An asparagine sits in a short loop between a strand and a helix of Coenzyme PQQ synthesis D, from Thermobaculum terrenum. Around it lie leucines, tyrosines and several acidic side chains. This is the surface our binder, a 121-residue nanobody, is modelled against.

Target: MRLGRVLAVTPDAVPTRREGVSAHSLDEDLVLYPDGGDQAFLLNATAARVWQLLDGRTSLLAASTRIADEYGVDPDEALGDVLELAEYLRDAGLILTDGCVRGAEG

Starting nanobody: QVQLQESGGGLVQPGGSLRLSCAASGRIPSDYAVSWFRQAPGKEREFVAVATWSGRSTFYADSVQGRFTVSRDDAKNTVYLQMNSLKPEDTAVYYCAILERRRFFYHVSYWGQGTQVTVSA

Here is the predicted structure of the unmutated complex.
């Protein structure tokens, strides 16, 4: 892996919400606003629920299972969606993952 | 296709006020959000404010909270940014944006061309 290359998150990752990111209601949606930051990130209600689950103790697989149960959706679809959202949140600097993974797990 | 045009920028003294307008040339779906951003020279574009299409829910960057207000005139298909108690650090090109509500997150679908605001003695 080269510096600056970001790898895909995996279902066994256990992300943590970054310190200093505030969350504010926008109707049923959520605005994430990092301290001292120049950007705001708008999440819909489902993404907001996923955000709440990323507490450093819940794997993305476990989070997706919770989402599938709560919203009555196909578990495989929920996993794909949660992984996509987690990549977005990581790339935006809003969550911390268990370190960078090069996509090749031995 | 939507085009956005900002207006109302100019030169103002510290403590002064300006009202920016953002006129849309096409129909904006009711589930979109409207946001204002600004970009000072040599800096990245930064968030200023967002409002839901209904106008009932808003959120402002800390640097402008209490001084700036977003409003809408649906009949004119126009969004406004009222800027009060302006400071030199508010100097920037201001952009309005229309945000599409996607599956998980909002995406900017349309950007305006920008209007210059300069706050100087």
């Amino acid at each position: 892996m080269r510096l600056g290359r970001v790898l895909a998150v995996t279902p066994d990752a256990v992300p943590t919400r970054r310190e200093g990111v505030s969350a504010h209601s926008l109707d049923e949606d959520l605005v994430l606003y990092p301290d001292g930051g120049d950007q705001a990130f708008l999440l819909n209600a489902t993404a907001a629920r996923v955000w709440q689950l990323l507490d450093g103790r819940t794997s993305l697989l476990a989070a997706s299972t919770r989402i599938a149960d709560e919203y009555g959706v196909d578990p495989d679809e929920a996993l794909g969606d949660v992984l996509e959202l987690a990549e977005y949140l990581r790339d935006a600097g809003l969550i911390l993952t268990d370190g960078c993974v090069r996509g090749a797990e031995g | 296709q939507v085009q956005l045009q900002e207006s109302g920028g100019g030169l103002v003294q510290p403590g002064g006020s300006l009202r920016l307008s953002c006129a849309a040339s096409g129909r904006i779906p009711s589930d979109y959000a409207v946001s204002w951003f600004r970009q000072a020279p040599g800096k990245e574009r930064e968030f200023v404010a967002v409002a839901t299409w209904s106008g009932r829910s808003t959120f402002y960057a800390d640097s402008v909270q209490g001084r700036f207000t977003v409003s809408r005139d649906d009949a004119k298909n126009t969004v406004y940014l009222q800027m009060n108690s302006l400071k030199p650090e508010d100097t920037a090109v201001y952009y309005c944006a229309i945000l599409e509500r996607r599956r998980f997150f909002y995406h900017v679908s349309y950007w305006g061309q920008g209007t210059q605001v300069t706050v100087s003695a």

Every structure and outcome here comes from computation, with nothing measured in a lab. Numbering runs sequentially along each chain, not by an antibody scheme. The asparagine is the target's Asn44, which faces the nanobody's CDR3 loop. Each trial makes its swaps in the running best, initially the starting nanobody.

## Trial 1: S57N and F104I

Ser57 in CDR2 touches the target's Leu26 and hydrogen-bonds to its Asp27 backbone. Phe104 in CDR3 pairs backbones with the target's Asn44 and rests on its Ala47, Asp81 and Leu85.

The model says these swaps weaken the interface, so both are dropped. Both hydrogen bonds disappear, and Ile104 misses Ala47. Branching close to the backbone may suit position 104 poorly, though either swap could be responsible.

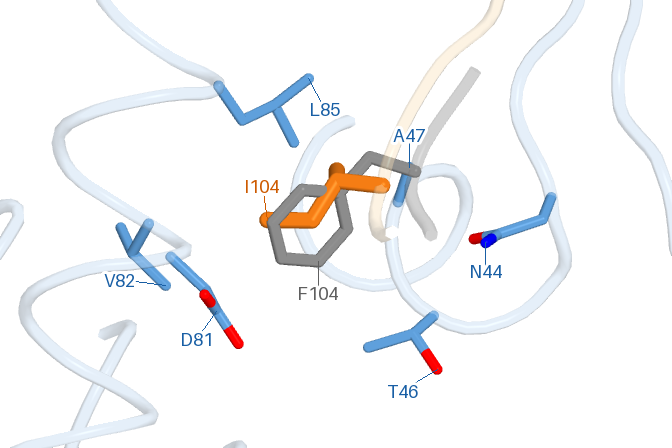
F104I near the target's Asn44, Asp81 and Leu85, with the old side chain gray, the new one orange and target residues blue. Dashes in these pictures mark polar contacts in a single prediction; the description keeps to bonds found in a majority of the models.

## Trial 2: F59L and F105Y

Phe59 in CDR2 lies against the target's His24, Val31 and Tyr33. Phe105 in CDR3 meets the target's Leu43 and Tyr88.

After these swaps, predicted affinity is far lower, and the pair is discarded. The model cannot place the nanobody with confidence, so there are no contacts to explain the drop.

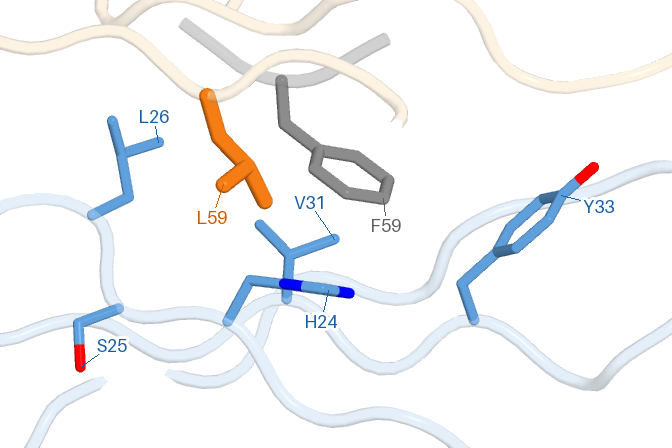
F59L beside the target's His24, Val31 and Tyr33.

## Trial 3: F59V and R101S

Phe59 gives up its ring again. Arg101 in CDR3 forms salt bridges with the target's Glu28 and Asp29 and touches its Asn44.

The prediction flags a possible no-op for affinity, and the running best stays. Val59 trades the target's Tyr33 for Leu26, while Ser101 hydrogen-bonds to Asn44. New contacts may offset the lost ones.

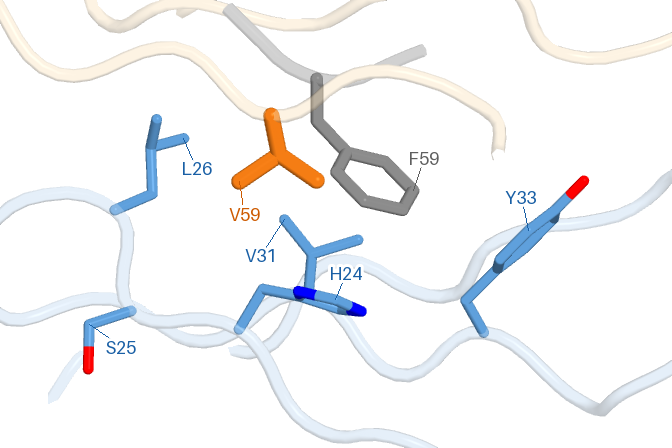
F59V among the target's His24, Leu26, Val31 and Tyr33.

## Trial 4: F59L and R103K

Alongside Phe59, this trial changes Arg103 in CDR3, which bridges to the target's Glu77 and Asp81 and has a backbone hydrogen bond with its Asn44.

This pair is predicted to hurt binding and is dropped. Leu59 misses the target's Tyr33, Lys103 misses Glu77, and the nanobody's Phe47 loses its backbone bond to the target's Asp38. Leucine may fill the ring's space poorly, but the swaps aren't separated here.

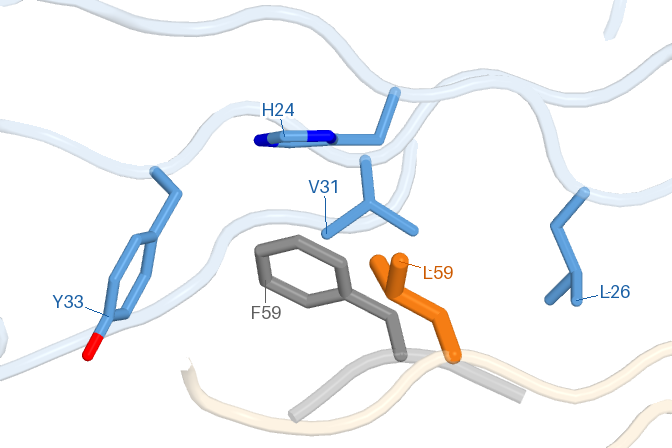
F59L with the target's His24, Leu26, Val31 and Tyr33.

## Trial 5: R101H and R102Y

Arg101 holds the target's Glu28 and Asp29, and its CDR3 neighbor Arg102 makes a backbone hydrogen bond with the target's Asn44.

The computed effect on binding is about neutral, so neither swap is kept. His101 hydrogen-bonds to Asn44, and Tyr102 finds no lasting partner. Arg101's salt bridges seem dispensable, perhaps because water competes well for exposed charges.

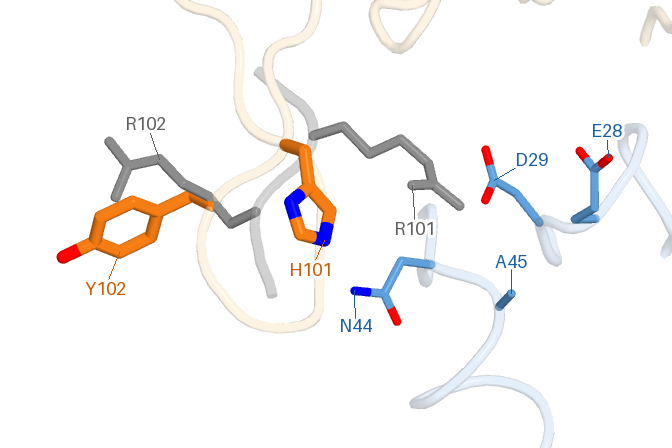
R101H and R102Y near the target's Glu28, Asp29 and Asn44.

## Trial 6: F105Y

Phe105, whose ring sits against the target's Leu43 and Tyr88, gains a hydroxyl.

The model says this strengthens the interface, and F105Y enters the running best. Tyr105 has the same partners, so the contacts don't explain the gain. The result does suggest that trial 2's drop came from F59L or from the combination.

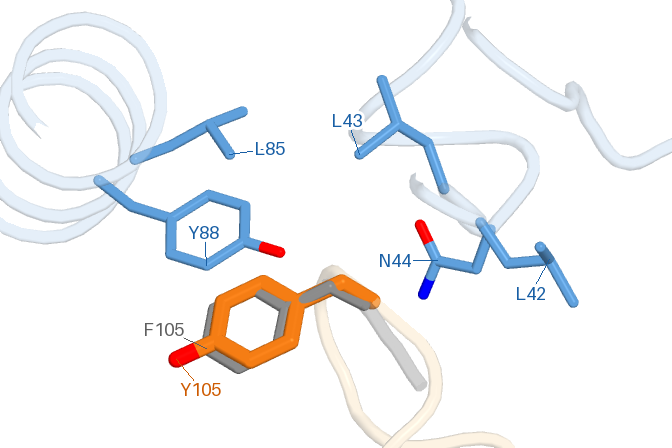
F105Y beside the target's Leu43 and Tyr88.

## Trial 7: R103K

In the running best, Arg103 has a salt bridge to the target's Asp81 and a backbone bond with its Asn44.

After R103K, expected affinity is about the same, and arginine stays. Lysine preserves both links, so either positive side chain seems to serve. That makes F59L the likelier culprit in trial 4.

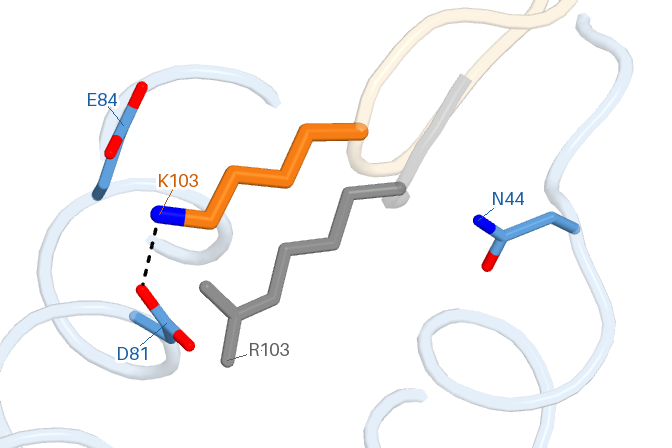
R103K with the target's Asn44, Asp81 and Glu84.

## Trial 8: R56G and S57Y

In CDR2, Arg56 forms a salt bridge with the target's Asp27. Ser57 hydrogen-bonds to the same residue and touches the target's Leu26.

The prediction flags a possible affinity loss, and both swaps are dropped. Gly56 contacts nothing steadily, and Tyr57 leans on Leu26 and Asp27 without hydrogen bonds. Tyrosine may be too bulky here, or glycine may loosen the loop.

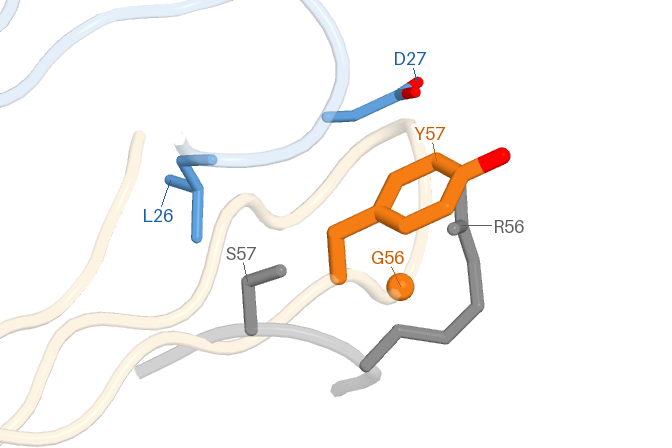
R56G and S57Y near the target's Leu26 and Asp27.

## Trial 9: Y105S

Tyr105 rests on the target's Leu43 and Tyr88. Serine keeps a hydroxyl but has no ring.

This swap is predicted to hurt binding, so tyrosine stays. Ser105 only grazes the target, suggesting that the position needs a ring's reach and nonpolar surface.

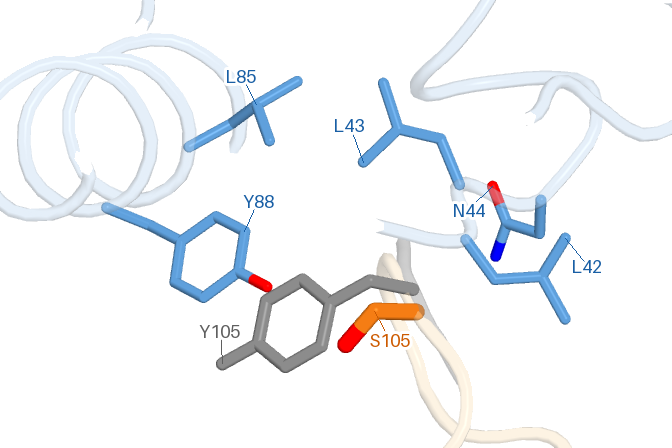
Y105S near the target's Leu42, Leu43, Asn44 and Tyr88.

## Trial 10: A33Y and R101E

The nanobody's Ala33, in CDR1, has no steady contact with the target. Arg101 still pairs with the target's Glu28 and Asp29 and touches its Asn44.

The computed effect on binding is favorable, and both swaps join the running best. The nanobody's new Tyr33 covers the target's Leu26 and Leu42 and hydrogen-bonds to its Asp29. Glu101, despite the reversed charge, hydrogen-bonds to Asn44. Filling an empty spot with tyrosine plausibly helps, but neither swap is tested alone.

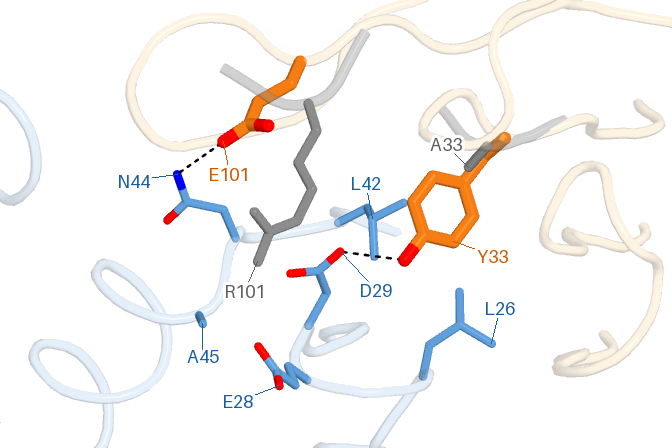
A33Y and R101E with the target's Leu26, Asp29, Leu42 and Asn44.

## Trial 11: V50L

Val50 in CDR2 touches the target's Leu26.

The model says V50L leaves the interface about as strong, so valine stays. Leu50 also reaches the target's Leu42, perhaps adding little because the nanobody's Tyr33 and Tyr106 already cover it.

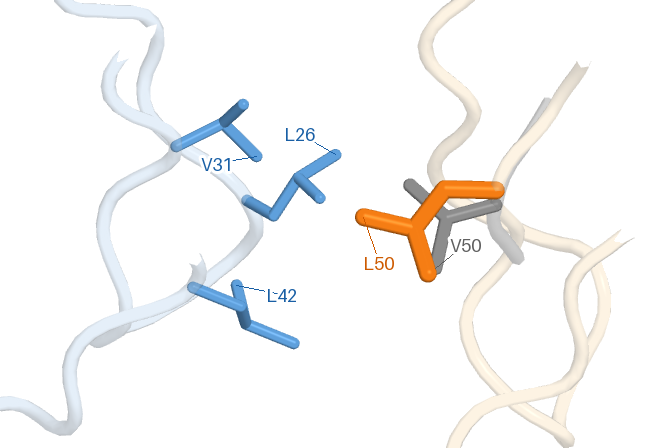
V50L near the target's Leu26, Val31 and Leu42.

## Trial 12: Y105I and Y106G

Tyr105 meets the target's Leu43 and Tyr88. Next in CDR3, Tyr106 lies across the target's Asp29, Leu42, Leu43 and Asn44, hydrogen-bonding to Asp29 and pairing backbones with Leu42.

After these swaps, predicted affinity is far lower, and both are discarded. Ile105 keeps only Tyr88, and Gly106 only the backbone bond. Removing two rings likely hollows out the interface.

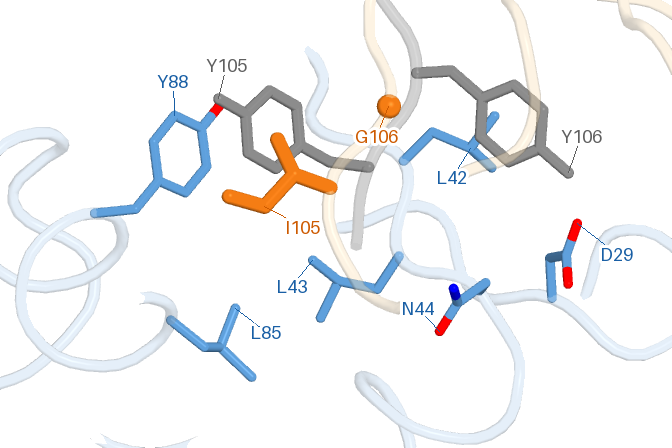
Y105I and Y106G with the target's Asp29, Leu42, Leu43 and Tyr88.

## Trial 13: R56K

By this point, Arg56 in CDR2 has no stable contact with the target.

The prediction flags R56K as a possible no-op for affinity, and it isn't kept. Lysine finds no regular partner either, as might be expected at the interface's edge.

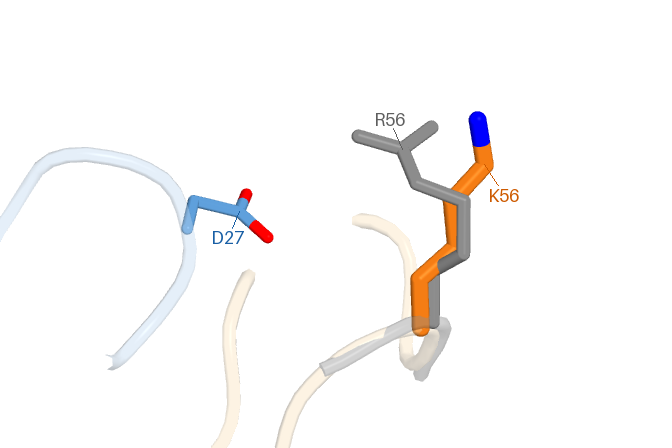
R56K near the target's Asp27.

## Trial 14: Y106T

Tyr106 spans the target's Leu42 to Asn44 and hydrogen-bonds to its Asp29. Threonine offers a hydroxyl on a shorter side chain.

This swap is predicted to hurt binding badly and is dropped. Thr106 holds only Leu42, and the nanobody's Glu101 now sits close to the like-charged Asp29. Threonine seems too short to supply tyrosine's packing or its hydrogen bond.

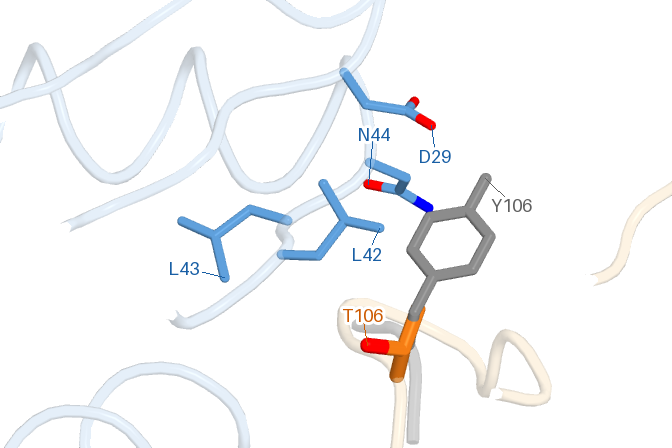
Y106T with the target's Asp29, Leu42, Leu43 and Asn44.

## Trial 15: R103K and F104L

Arg103 now bridges to the target's Asp81 and Glu84, while Phe104 rests against those two and Leu85. Both have backbone bonds with the target's Asn44.

The computed effect on binding is favorable, and both swaps are carried forward. Lys103 keeps arginine's links. Leu104 trades Glu84 for the target's Thr46 and, unlike isoleucine in trial 1, retains the Asn44 bond. Since R103K alone was neutral earlier, leucine may be the better fit, though it is never tried alone.

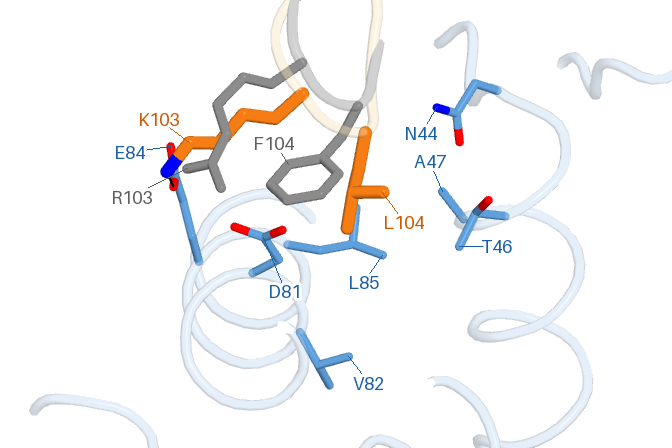
R103K and F104L with the target's Asn44, Thr46, Asp81, Glu84 and Leu85.

## Trial 16: Y106E

Tyr106, still covering the target's Leu42 to Asn44 and bonded to its Asp29, becomes acidic.

The model says Y106E greatly weakens the interface, so tyrosine stays. Glu106 merely touches Leu42, without even the backbone bond. As with threonine, the missing ring probably matters, and a negative charge near Asp29 may add to the cost.

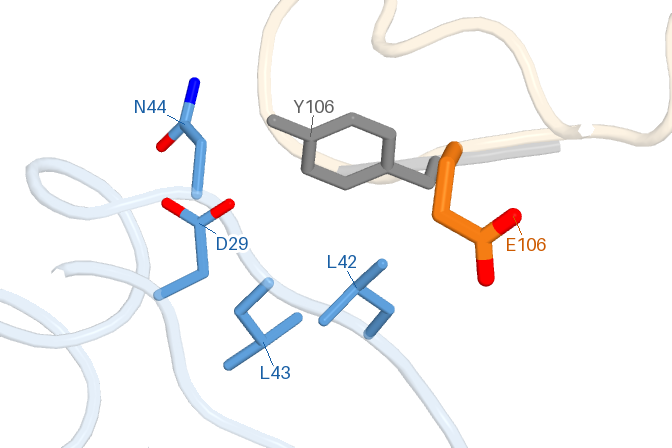
Y106E with the target's Asp29, Leu42, Leu43 and Asn44.

## Trial 17: S57P

Ser57 touches the target's Leu26 and hydrogen-bonds to its Asp27.

After S57P, expected affinity is about the same, and serine stays. Proline nestles against both residues without the hydrogen bond, suggesting that a compact side chain can manage without it.

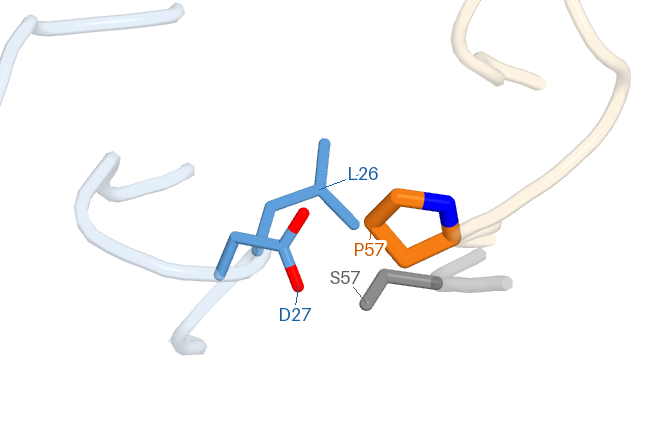
S57P beside the target's Leu26 and Asp27.

## What this target wants

The overall best carries A33Y, R101E, R103K, F104L and F105Y. It is predicted to bind far better than the start, with a confidently modelled interface.

Final nanobody: QVQLQESGGGLVQPGGSLRLSCAASGRIPSDYYVSWFRQAPGKEREFVAVATWSGRSTFYADSVQGRFTVSRDDAKNTVYLQMNSLKPEDTAVYYCAILEERKLYYHVSYWGQGTQVTVSA

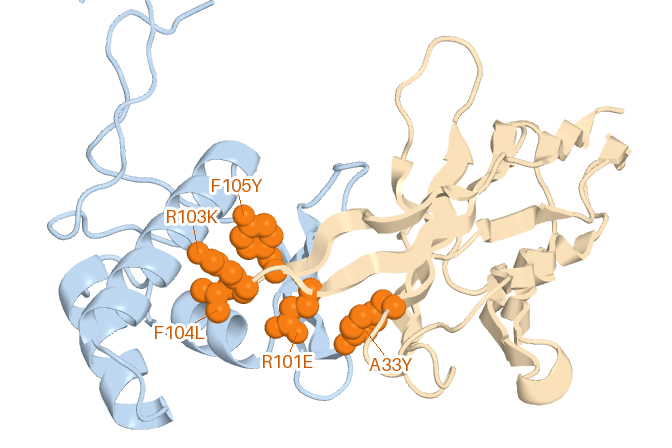
The final complex, target pale blue and nanobody pale orange, with side chains that differ from the start as orange spheres.

The predictions favor a CDR3 that lies along the target's Leu42 to Asn44, held by backbone hydrogen bonds. They most clearly want tyrosine at nanobody position 106, packing on that stretch and bonding to the target's Asp29. Position 105 wants a ring against the target's Tyr88, preferably tyrosine. The best model also has leucine at 104 against the target's Leu85, and a positive charge at 103 facing its Asp81 and Glu84. Position 101 needs no positive charge, and its polar replacements all bond to Asn44.

Outside CDR3, the favored design puts tyrosine at nanobody position 33, over the target's Leu26 and Leu42. It keeps Phe59 on the target's His24, Val31 and Tyr33, and framework Phe47 paired with the target's Asp38 backbone. Conservative swaps at 50 and 56 change little.

The predictions argue against small or acidic side chains at 106 and against serine at 105. Leucine at 59, isoleucine at 104, glycine at 56 and asparagine or tyrosine at 57 also deserve caution, though each was tried only alongside another swap.